A cysteine on one of the target's helices marks this site, which also takes in a methionine, aromatic rings and charged side chains of both signs. The target is a DUF2218 domain-containing protein from Alteromonadaceae, and the sequence shown may be just one domain of it.

Target sequence: MSIIEQVASQKQADFIADLQVSGFNPSKMINRLCKHFSHKINAVWNENQGFIEFEMGFCQLDAQGELLVFQCGAKTESELTEITDCMDSHFIRFAKQADESVRPLLMWRVTHTKEGNQND

The starting design is a 63-residue minibinder with two helices: PPSAESSREIIRQNKEFRELIDKILAEFKAEKAARGGSGASSEEDDDELWRRIEAAWEALDAQ

A model of the two together, with the target as the first chain:
Amino acid sequence: MSIIEQVASQKQADFIADLQVSGFNPSKMINRLCKHFSHKINAVWNENQGFIEFEMGFCQLDAQGELLVFQCGAKTESELTEITDCMDSHFIRFAKQADESVRPLLMWRVTHTKEGNQND
Amino acid sequence: PPSAESSREIIRQNKEFRELIDKILAEFKAEKAARGGSGASSEEDDDELWRRIEAAWEALDAQ
């Protein structure tokens, strides 16, 4: 188990946001994003994985062939949105520049890891 | 131990960062069009664009 996987397994989240993109070099993008955040917050990465530790949650990056896979997590949906907005600003702008056909399809898939009971 | 909420600061800086990136992208596209550029970005184009973006990040952090 890599050090990145070990750090990621210690974080818990009630809300998860997933995004998968293609059309660029995933390893280069992992390095660019993690290096940027590492100036101010904890970020660890290698050519295949990245983990960015926010105070309110996390963002994990994973290179899977030509795909870059994002998984963000937080305790609340509001905090998750703050993290995904940050990643959108730093990443989605680049995806739009690199491939216009990808721009309209870049949507985070948000799930609640613990489904609460709902009254009718 | 950390003395401040650095994550919240990064999130608040996003607006300035996004505006700066928009300006850089517009300039880069205009320069490529003036050369008669024909379409898809090359890896060399991406590397140059990224260098400009990194420089802008450093300039904002220095303020």

All structures and binding effects described here are computed, not measured. Each trial makes a pair of mutations in the parent sequence, meaning the best design so far, and is judged against it. Mutated residues always belong to the binder, and the partners they contact belong to the target.

## Trial 1: Two alanines

I11→A + F17→A trims two hydrophobic side chains on the first helix. I11 rests on target M56 and E82, and F17 on target H90. The pair is predicted to impair binding. The variant has no reliable placement on the target, probably because methyl groups leave too much of the contact surface unfilled.

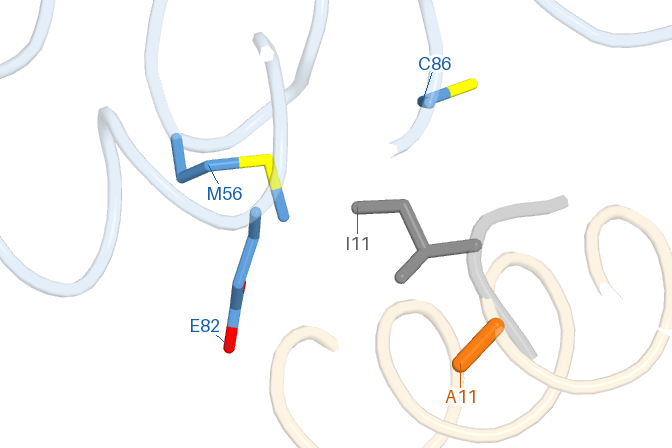
I11→A is laid onto the parent's pose near target M56, E82 and C86, with the old side chain gray, the new one orange and target residues blue. These views use one predicted model apiece and draw its polar contacts as dashes; some don't hold up in repeat predictions, and the text doesn't count them.

## Trial 2: Early in the first helix

In E5→L + R8→N, E5 has no lasting partner, while R8 lies against target M56 and forms a salt bridge with E82. This variant comes out behind in the prediction, and its pose is uncertain. Asparagine is shorter than arginine and uncharged, so losing the bridge is a plausible cause, though the leucine may contribute.

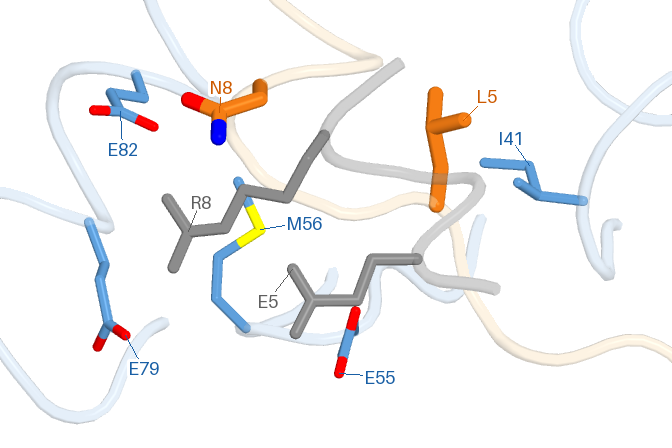
R8→N and E5→L are shown with target I41, E55, M56, E79 and E82.

## Trial 3: Charge and ring size

D46→R + W50→F alters the second helix, where D46 grazes target R32 and W50 packs against target R32 and F94. The predicted effect is positive, and both mutations enter the parent sequence.

R46 has no steady partner and F50 only brushes target K96, but the whole binder shifts. Its N14 gains a hydrogen bond to the backbone of target D85, its F17 settles on target S89, and its R18 packs on D85. Binder R18 also moves away from the like charge of target R93. Two links are lost, from binder Q13 to target K40 and from binder D22 to target R93. The benefit seems to lie in the new seating, which cannot be credited to either mutation alone.

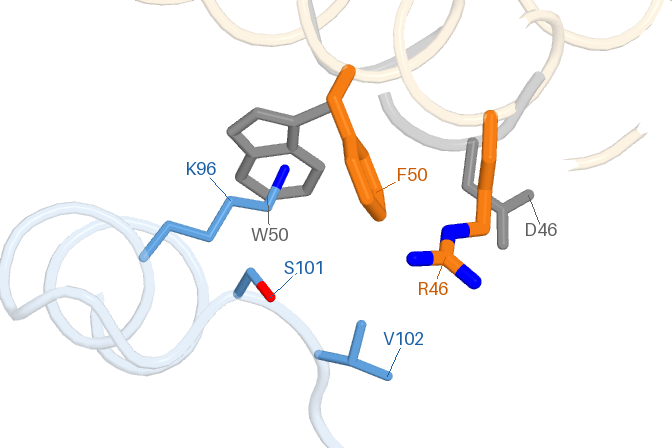
W50→F and D46→R are shown with target K96, S101 and V102, with the old binder laid onto the new pose.

## Trial 4: Serine and isoleucine

S6→E + I11→N changes a serine that packs on target K40 and hydrogen-bonds to its backbone, and an isoleucine that now touches target F54, M56 and E82. It is expected to hurt badly. No dependable pose emerges. A polar amide is likely a poor match for phenylalanine and methionine, and glutamate may be unable to replace the serine's hydrogen bond.

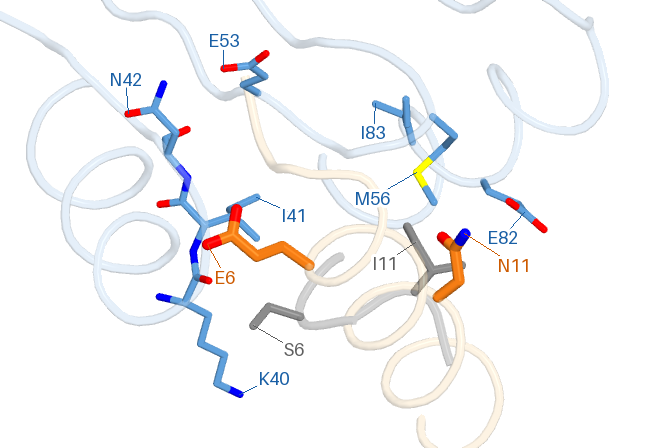
I11→N and S6→E are laid onto the parent's pose near target K40, I41, M56 and E82.

## Trial 5: A ring beside the cysteine

The mutations are N14→F + R46→D. N14 sits on target C86 and hydrogen-bonds to S89 and the D85 backbone, whereas R46 has no regular contact. The change is predicted to be harmful.

The binder adopts a different pose, with F14 against target H36, F37, K40, C86 and H90, its backbone hydrogen-bonded to H90, and D46 on target A95. The ring finds plenty of surface, but that apparently does not make up for the asparagine's hydrogen bonds and the earlier seating.

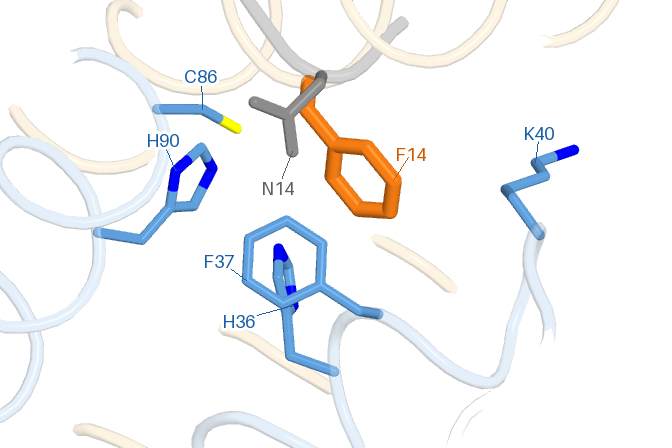
N14→F is shown with target H36, F37, K40, C86 and H90, with the old binder laid onto the new pose.

## Trial 6: An amide and a phenol

F17→N + R46→Y replaces the ring lying on target S89 and an arginine with no fixed partner. The predicted effect is strongly negative, and the binder cannot be placed with confidence. Since only F17 has a steady contact to lose, its replacement by a small polar group is the likelier cause.

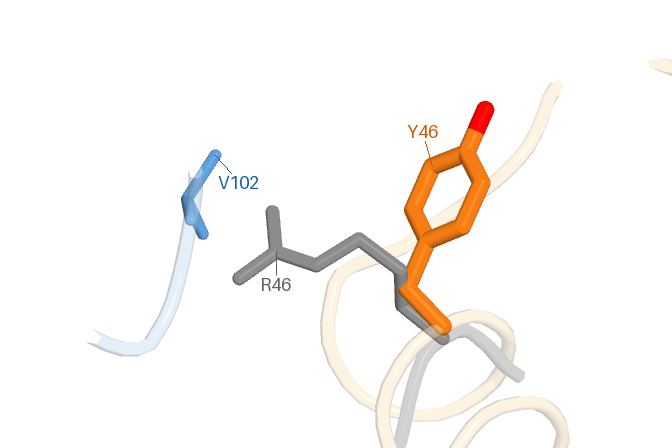
R46→Y is laid onto the parent's pose near target V102.

## Trial 7: One mutation on each helix

With S7→I + I53→E, the first mutation affects a serine that nestles against target F54, E55 and M56 and hydrogen-bonds to the E55 backbone. I53 has no consistent target contact. The variant falls far behind in the prediction, with no clear pose. Isoleucine lacks the hydroxyl and may be too bulky for so close an approach, while E53 could disturb packing between the binder's own helices.

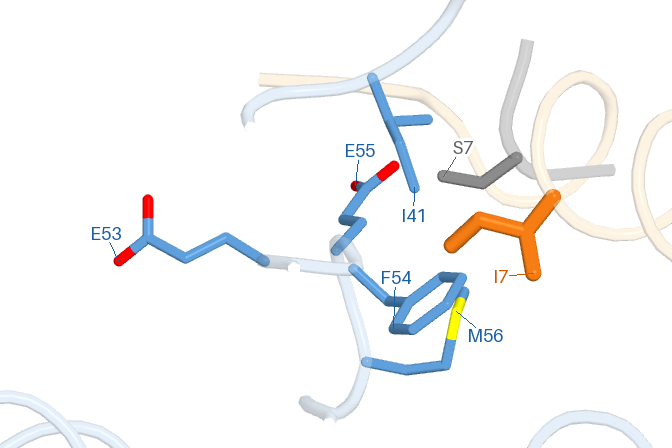
S7→I is shown with target I41, E53, F54, E55 and M56.

## Trial 8: Two flexible side chains

N14→M + F17→Q changes both the asparagine bonded to target D85 and S89 and the ring resting on S89. This is predicted to impair binding severely. The model finds no convincing arrangement. Methionine cannot reproduce the amide's hydrogen bonds and glutamine lacks a broad nonpolar face, so either could loosen the hold on this target helix.

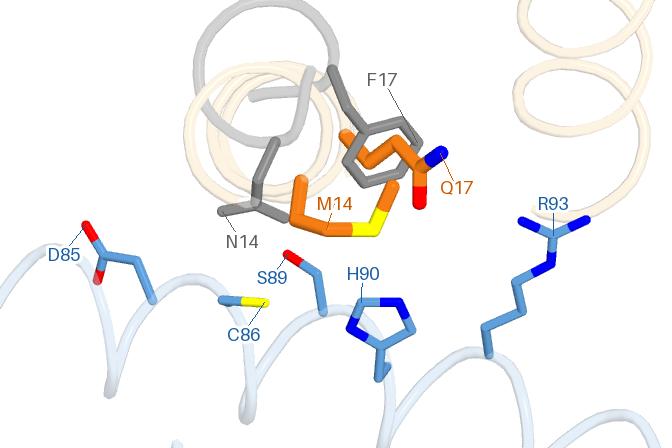
N14→M and F17→Q are shown with target D85, C86, S89, H90 and R93.

## Trial 9: A charge reversal and an isomer

Before R8→E + I11→L, R8 forms a salt bridge with target E55, and I11 packs on target F54, M56 and E82. The pair is expected to hurt. L11 keeps those partners and adds target C86, but E8 merely skims target M56. The likely cost is an acid in place of a base near the target's glutamates, although leucine is not tested separately.

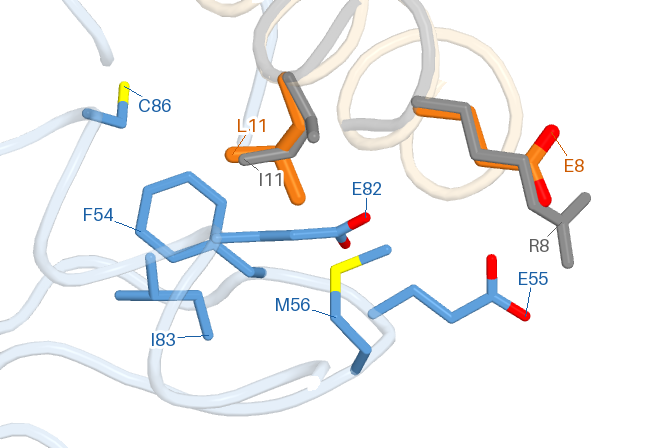
I11→L and R8→E are shown with target F54, E55, M56, E82 and C86.

## Trial 10: A loop proline and a longer acid

S41→P + D61→E involves a loop serine with no stable target contact and an aspartate in a salt bridge with target R93. The variant comes out ahead in the prediction and becomes the parent sequence.

E61 keeps the bridge, and binder E54 now also pairs with target R93. P41 makes no steady contact. Glutamate's extra reach may let the acids share the arginine, and proline may stiffen the loop, but their effects cannot be separated.

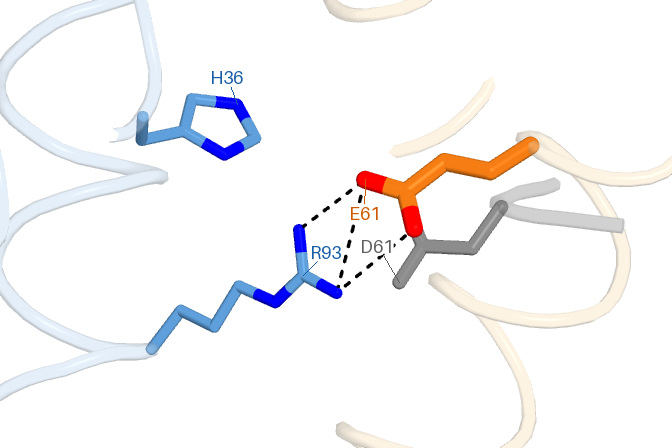
D61→E is shown with target H36 and R93.

## Trial 11: Two aromatic positions

F17→H + W57→E exchanges the phenylalanine on target S89 and the tryptophan spanning target S89, H90 and R93. The result is predicted to be very harmful, and no trustworthy pose remains. The two rings probably cover this part of the target helix together. Histidine is more polar, and glutamate offers little of tryptophan's flat surface, even if its charge suits R93.

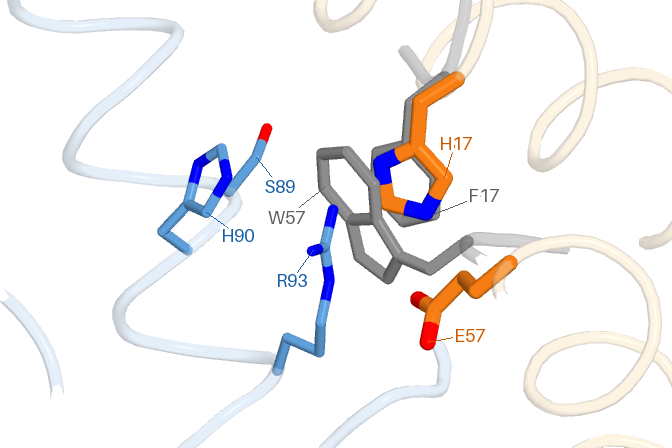
W57→E and F17→H are shown with target S89, H90 and R93.

## Trial 12: One longer, one shorter

In A4→R + E54→D, the alanine lies against target E55 and the glutamate bridges to target R93. A large negative effect is predicted. R4 finds no steady partner despite its complementary charge, and D54 hardly reaches R93. Arginine may not fit where alanine does, and aspartate appears too short to keep the bridge.

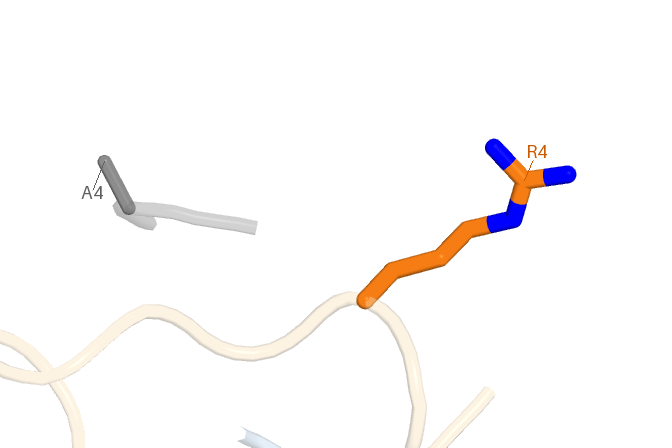
A4→R is shown with the old binder laid onto the new pose and no target residue close enough to draw.

## Trial 13: Conservative swaps on the second helix

R46→K + I53→L acts on an arginine that now packs on target A98 and an isoleucine without a steady target partner. It is predicted to impair binding. Yet K46 packs on target D99 and forms a salt bridge with it, and L53 reaches A98. These added contacts do not explain the outcome.

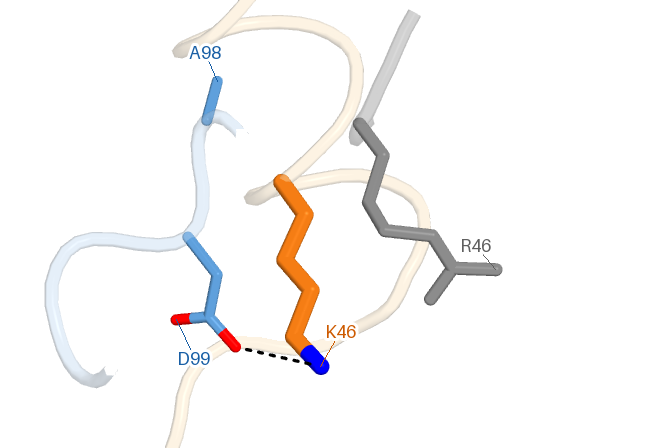
R46→K is shown with target A98 and D99.

## Trial 14: A leucine and a glutamate

For I21→L + R46→E, the original partners are target R103 and A98, respectively. The variant comes out behind in the prediction. L21 moves to target I92, E46 stays on A98, and binder P2 gains contact with target K40. An acid near target D99 might be unfavorable, but lysine at position 46 was also in a losing pair, so charge is at best a partial explanation.

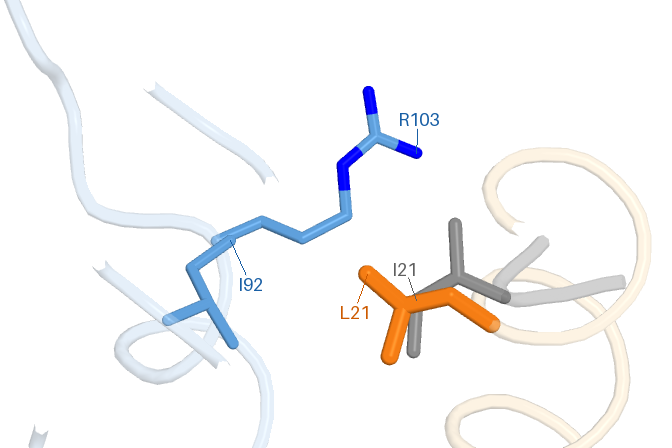
I21→L is shown with target I92 and R103.

## Trial 15: Hydrophobic replacements

R18→F + A59→L replaces an arginine that packs on target D85, forms a salt bridge with it and hydrogen-bonds to its backbone, while lying near the like charge of target R103. A59 has no persistent contact. The mutations are expected to hurt greatly. F18 packs on target D85 and S89 without the polar bonds, and L59 still has no partner. The bonds to D85 seem to be worth more than relief from R103.

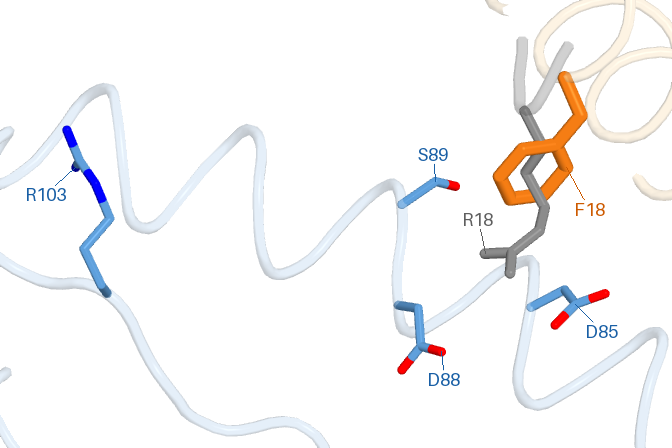
R18→F is shown with target D85, D88, S89 and R103.

## Trial 16: A lysine and a tyrosine

R18→K + L49→Y changes the same arginine on target D85, along with a leucine that lightly touches target A98 and D99. Here the predicted effect is negative.

K18 retains the packing and salt bridge but loses the hydrogen bond to the D85 backbone. Y49 only grazes target I92 and A98, and binder S6 loses its bond to the backbone of target K40. Read with the phenylalanine variant, this suggests that position 18 benefits from both charge and arginine's wider hydrogen-bonding reach.

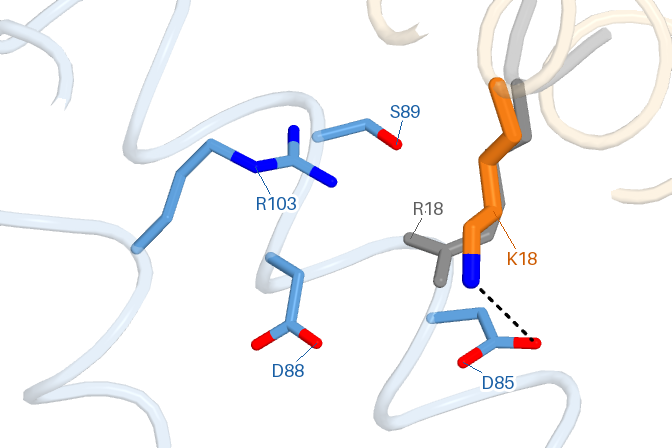
R18→K is shown with target D85, D88, S89 and R103.

## Trial 17: The middle of the first helix

I11→D + N14→Y alters the isoleucine on target M56 and E82 and the asparagine that sits over target C86, bonded to D85 and S89. The pair is predicted to be highly harmful. Its position on the target is unresolved. Aspartate would bring negative charge beside E82 and a nonpolar patch, and tyrosine, like the other large replacements at position 14, probably cannot keep the amide's bonds.

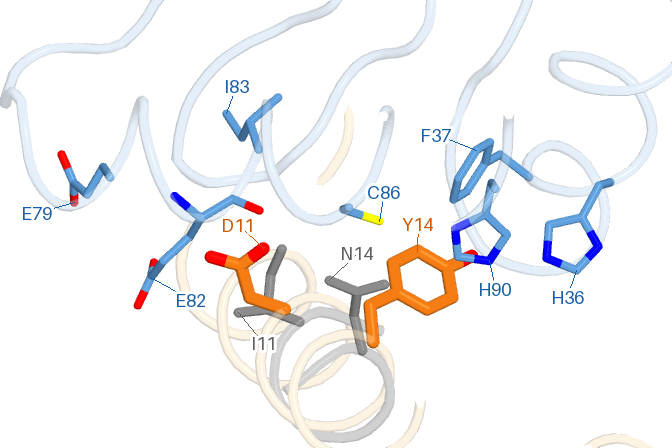
N14→Y and I11→D are laid onto the parent's pose near target H36, F37, E82, C86 and H90.

## Trial 18: Near the chain ends

P2→S + L60→V changes two residues that have no steady contact with the target. It is predicted to improve binding, and both mutations are carried forward. Neither S2 nor V60 gains a regular partner, so the contacts do not account for the gain. An indirect effect on the binder's shape is possible.

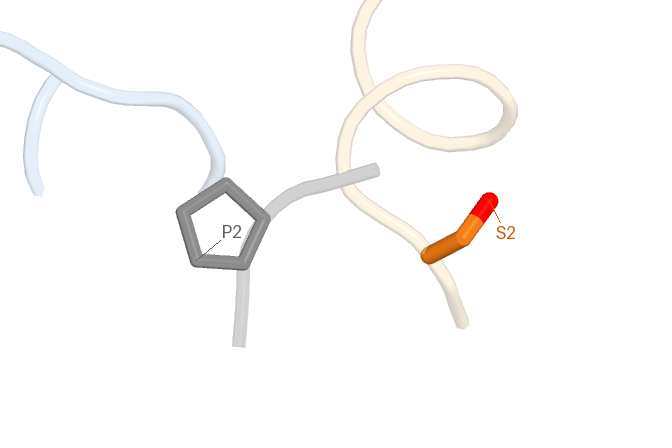
P2→S is shown with the old binder laid onto the new pose and no target residue near enough to draw.

## Trial 19: Two branched side chains

In A4→V + Q13→L, A4 rests on target E55 and Q13 just brushes target K40. These mutations are expected to hurt. V4 and L13 keep the same contacts, but binder S7 and I11 both lose target F54, while S7 gains target M56. Extra bulk at position 4 may nudge the helix out of place, which would also fit the arginine variant.

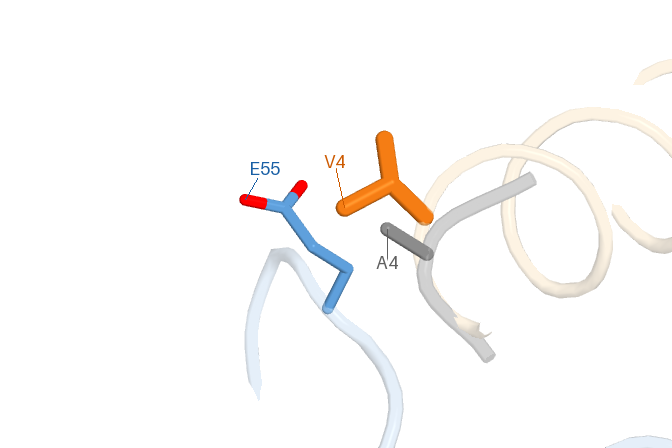
A4→V is shown with target E55.

## The resulting design

The best design is the one from trial 18, carrying P2→S + S41→P + D46→R + W50→F + L60→V + D61→E. It comes out far ahead of the start in the prediction, and its interface is modelled with confidence.

Final sequence: PSSAESSREIIRQNKEFRELIDKILAEFKAEKAARGGSGAPSEEDRDELFRRIEAAWEAVEAQ

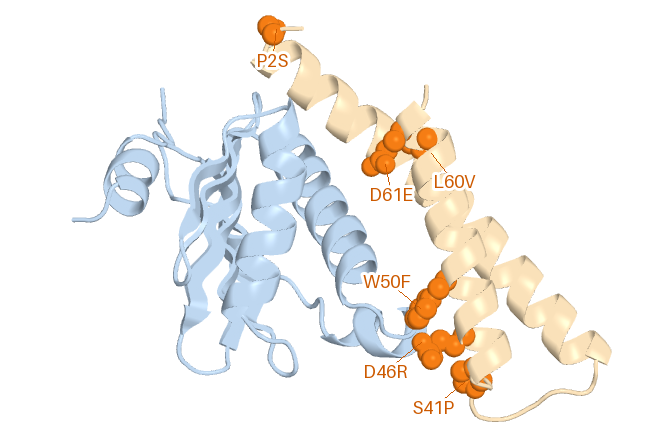
The whole final complex is shown with the target pale blue, the binder pale orange and the side chains that differ from the start as orange spheres.

## What the target wants

Because every trial pairs two mutations, preferences at single positions are inferences. Along the binder's first helix, the predictions favor small residues at positions 4, 6 and 7: alanine against target E55, serine against target K40, and serine bonded to the E55 backbone. Binder I10 packs on target F37 and I41, and binder I11 supplies a hydrophobic side chain for target F54, M56 and E82.

The acidic part of the site suits basic partners, with binder R8 on target E55, binder K15 on target E82 and binder R18 on target D85. Over target C86, the favored residue is a compact amide, binder N14, which bonds to target D85 and S89.

The predictions also favor aromatic cover from binder F17 on target S89 and binder W57 across target S89, H90 and R93. Glutamates at binder positions 54 and 61 have the length to share R93, and binder F50 lies on the target loop from K96 to A98.

The changes they disfavor are added bulk at binder positions 4, 7 and 14, small or polar replacements at 11, 17 and 57, loss of arginine at 8 or 18, and a shorter acid at 54. Extra contacts alone are no sign of progress. The predicted gains all leave the first helix's contact residues intact and come from mutations in the second helix and the loops.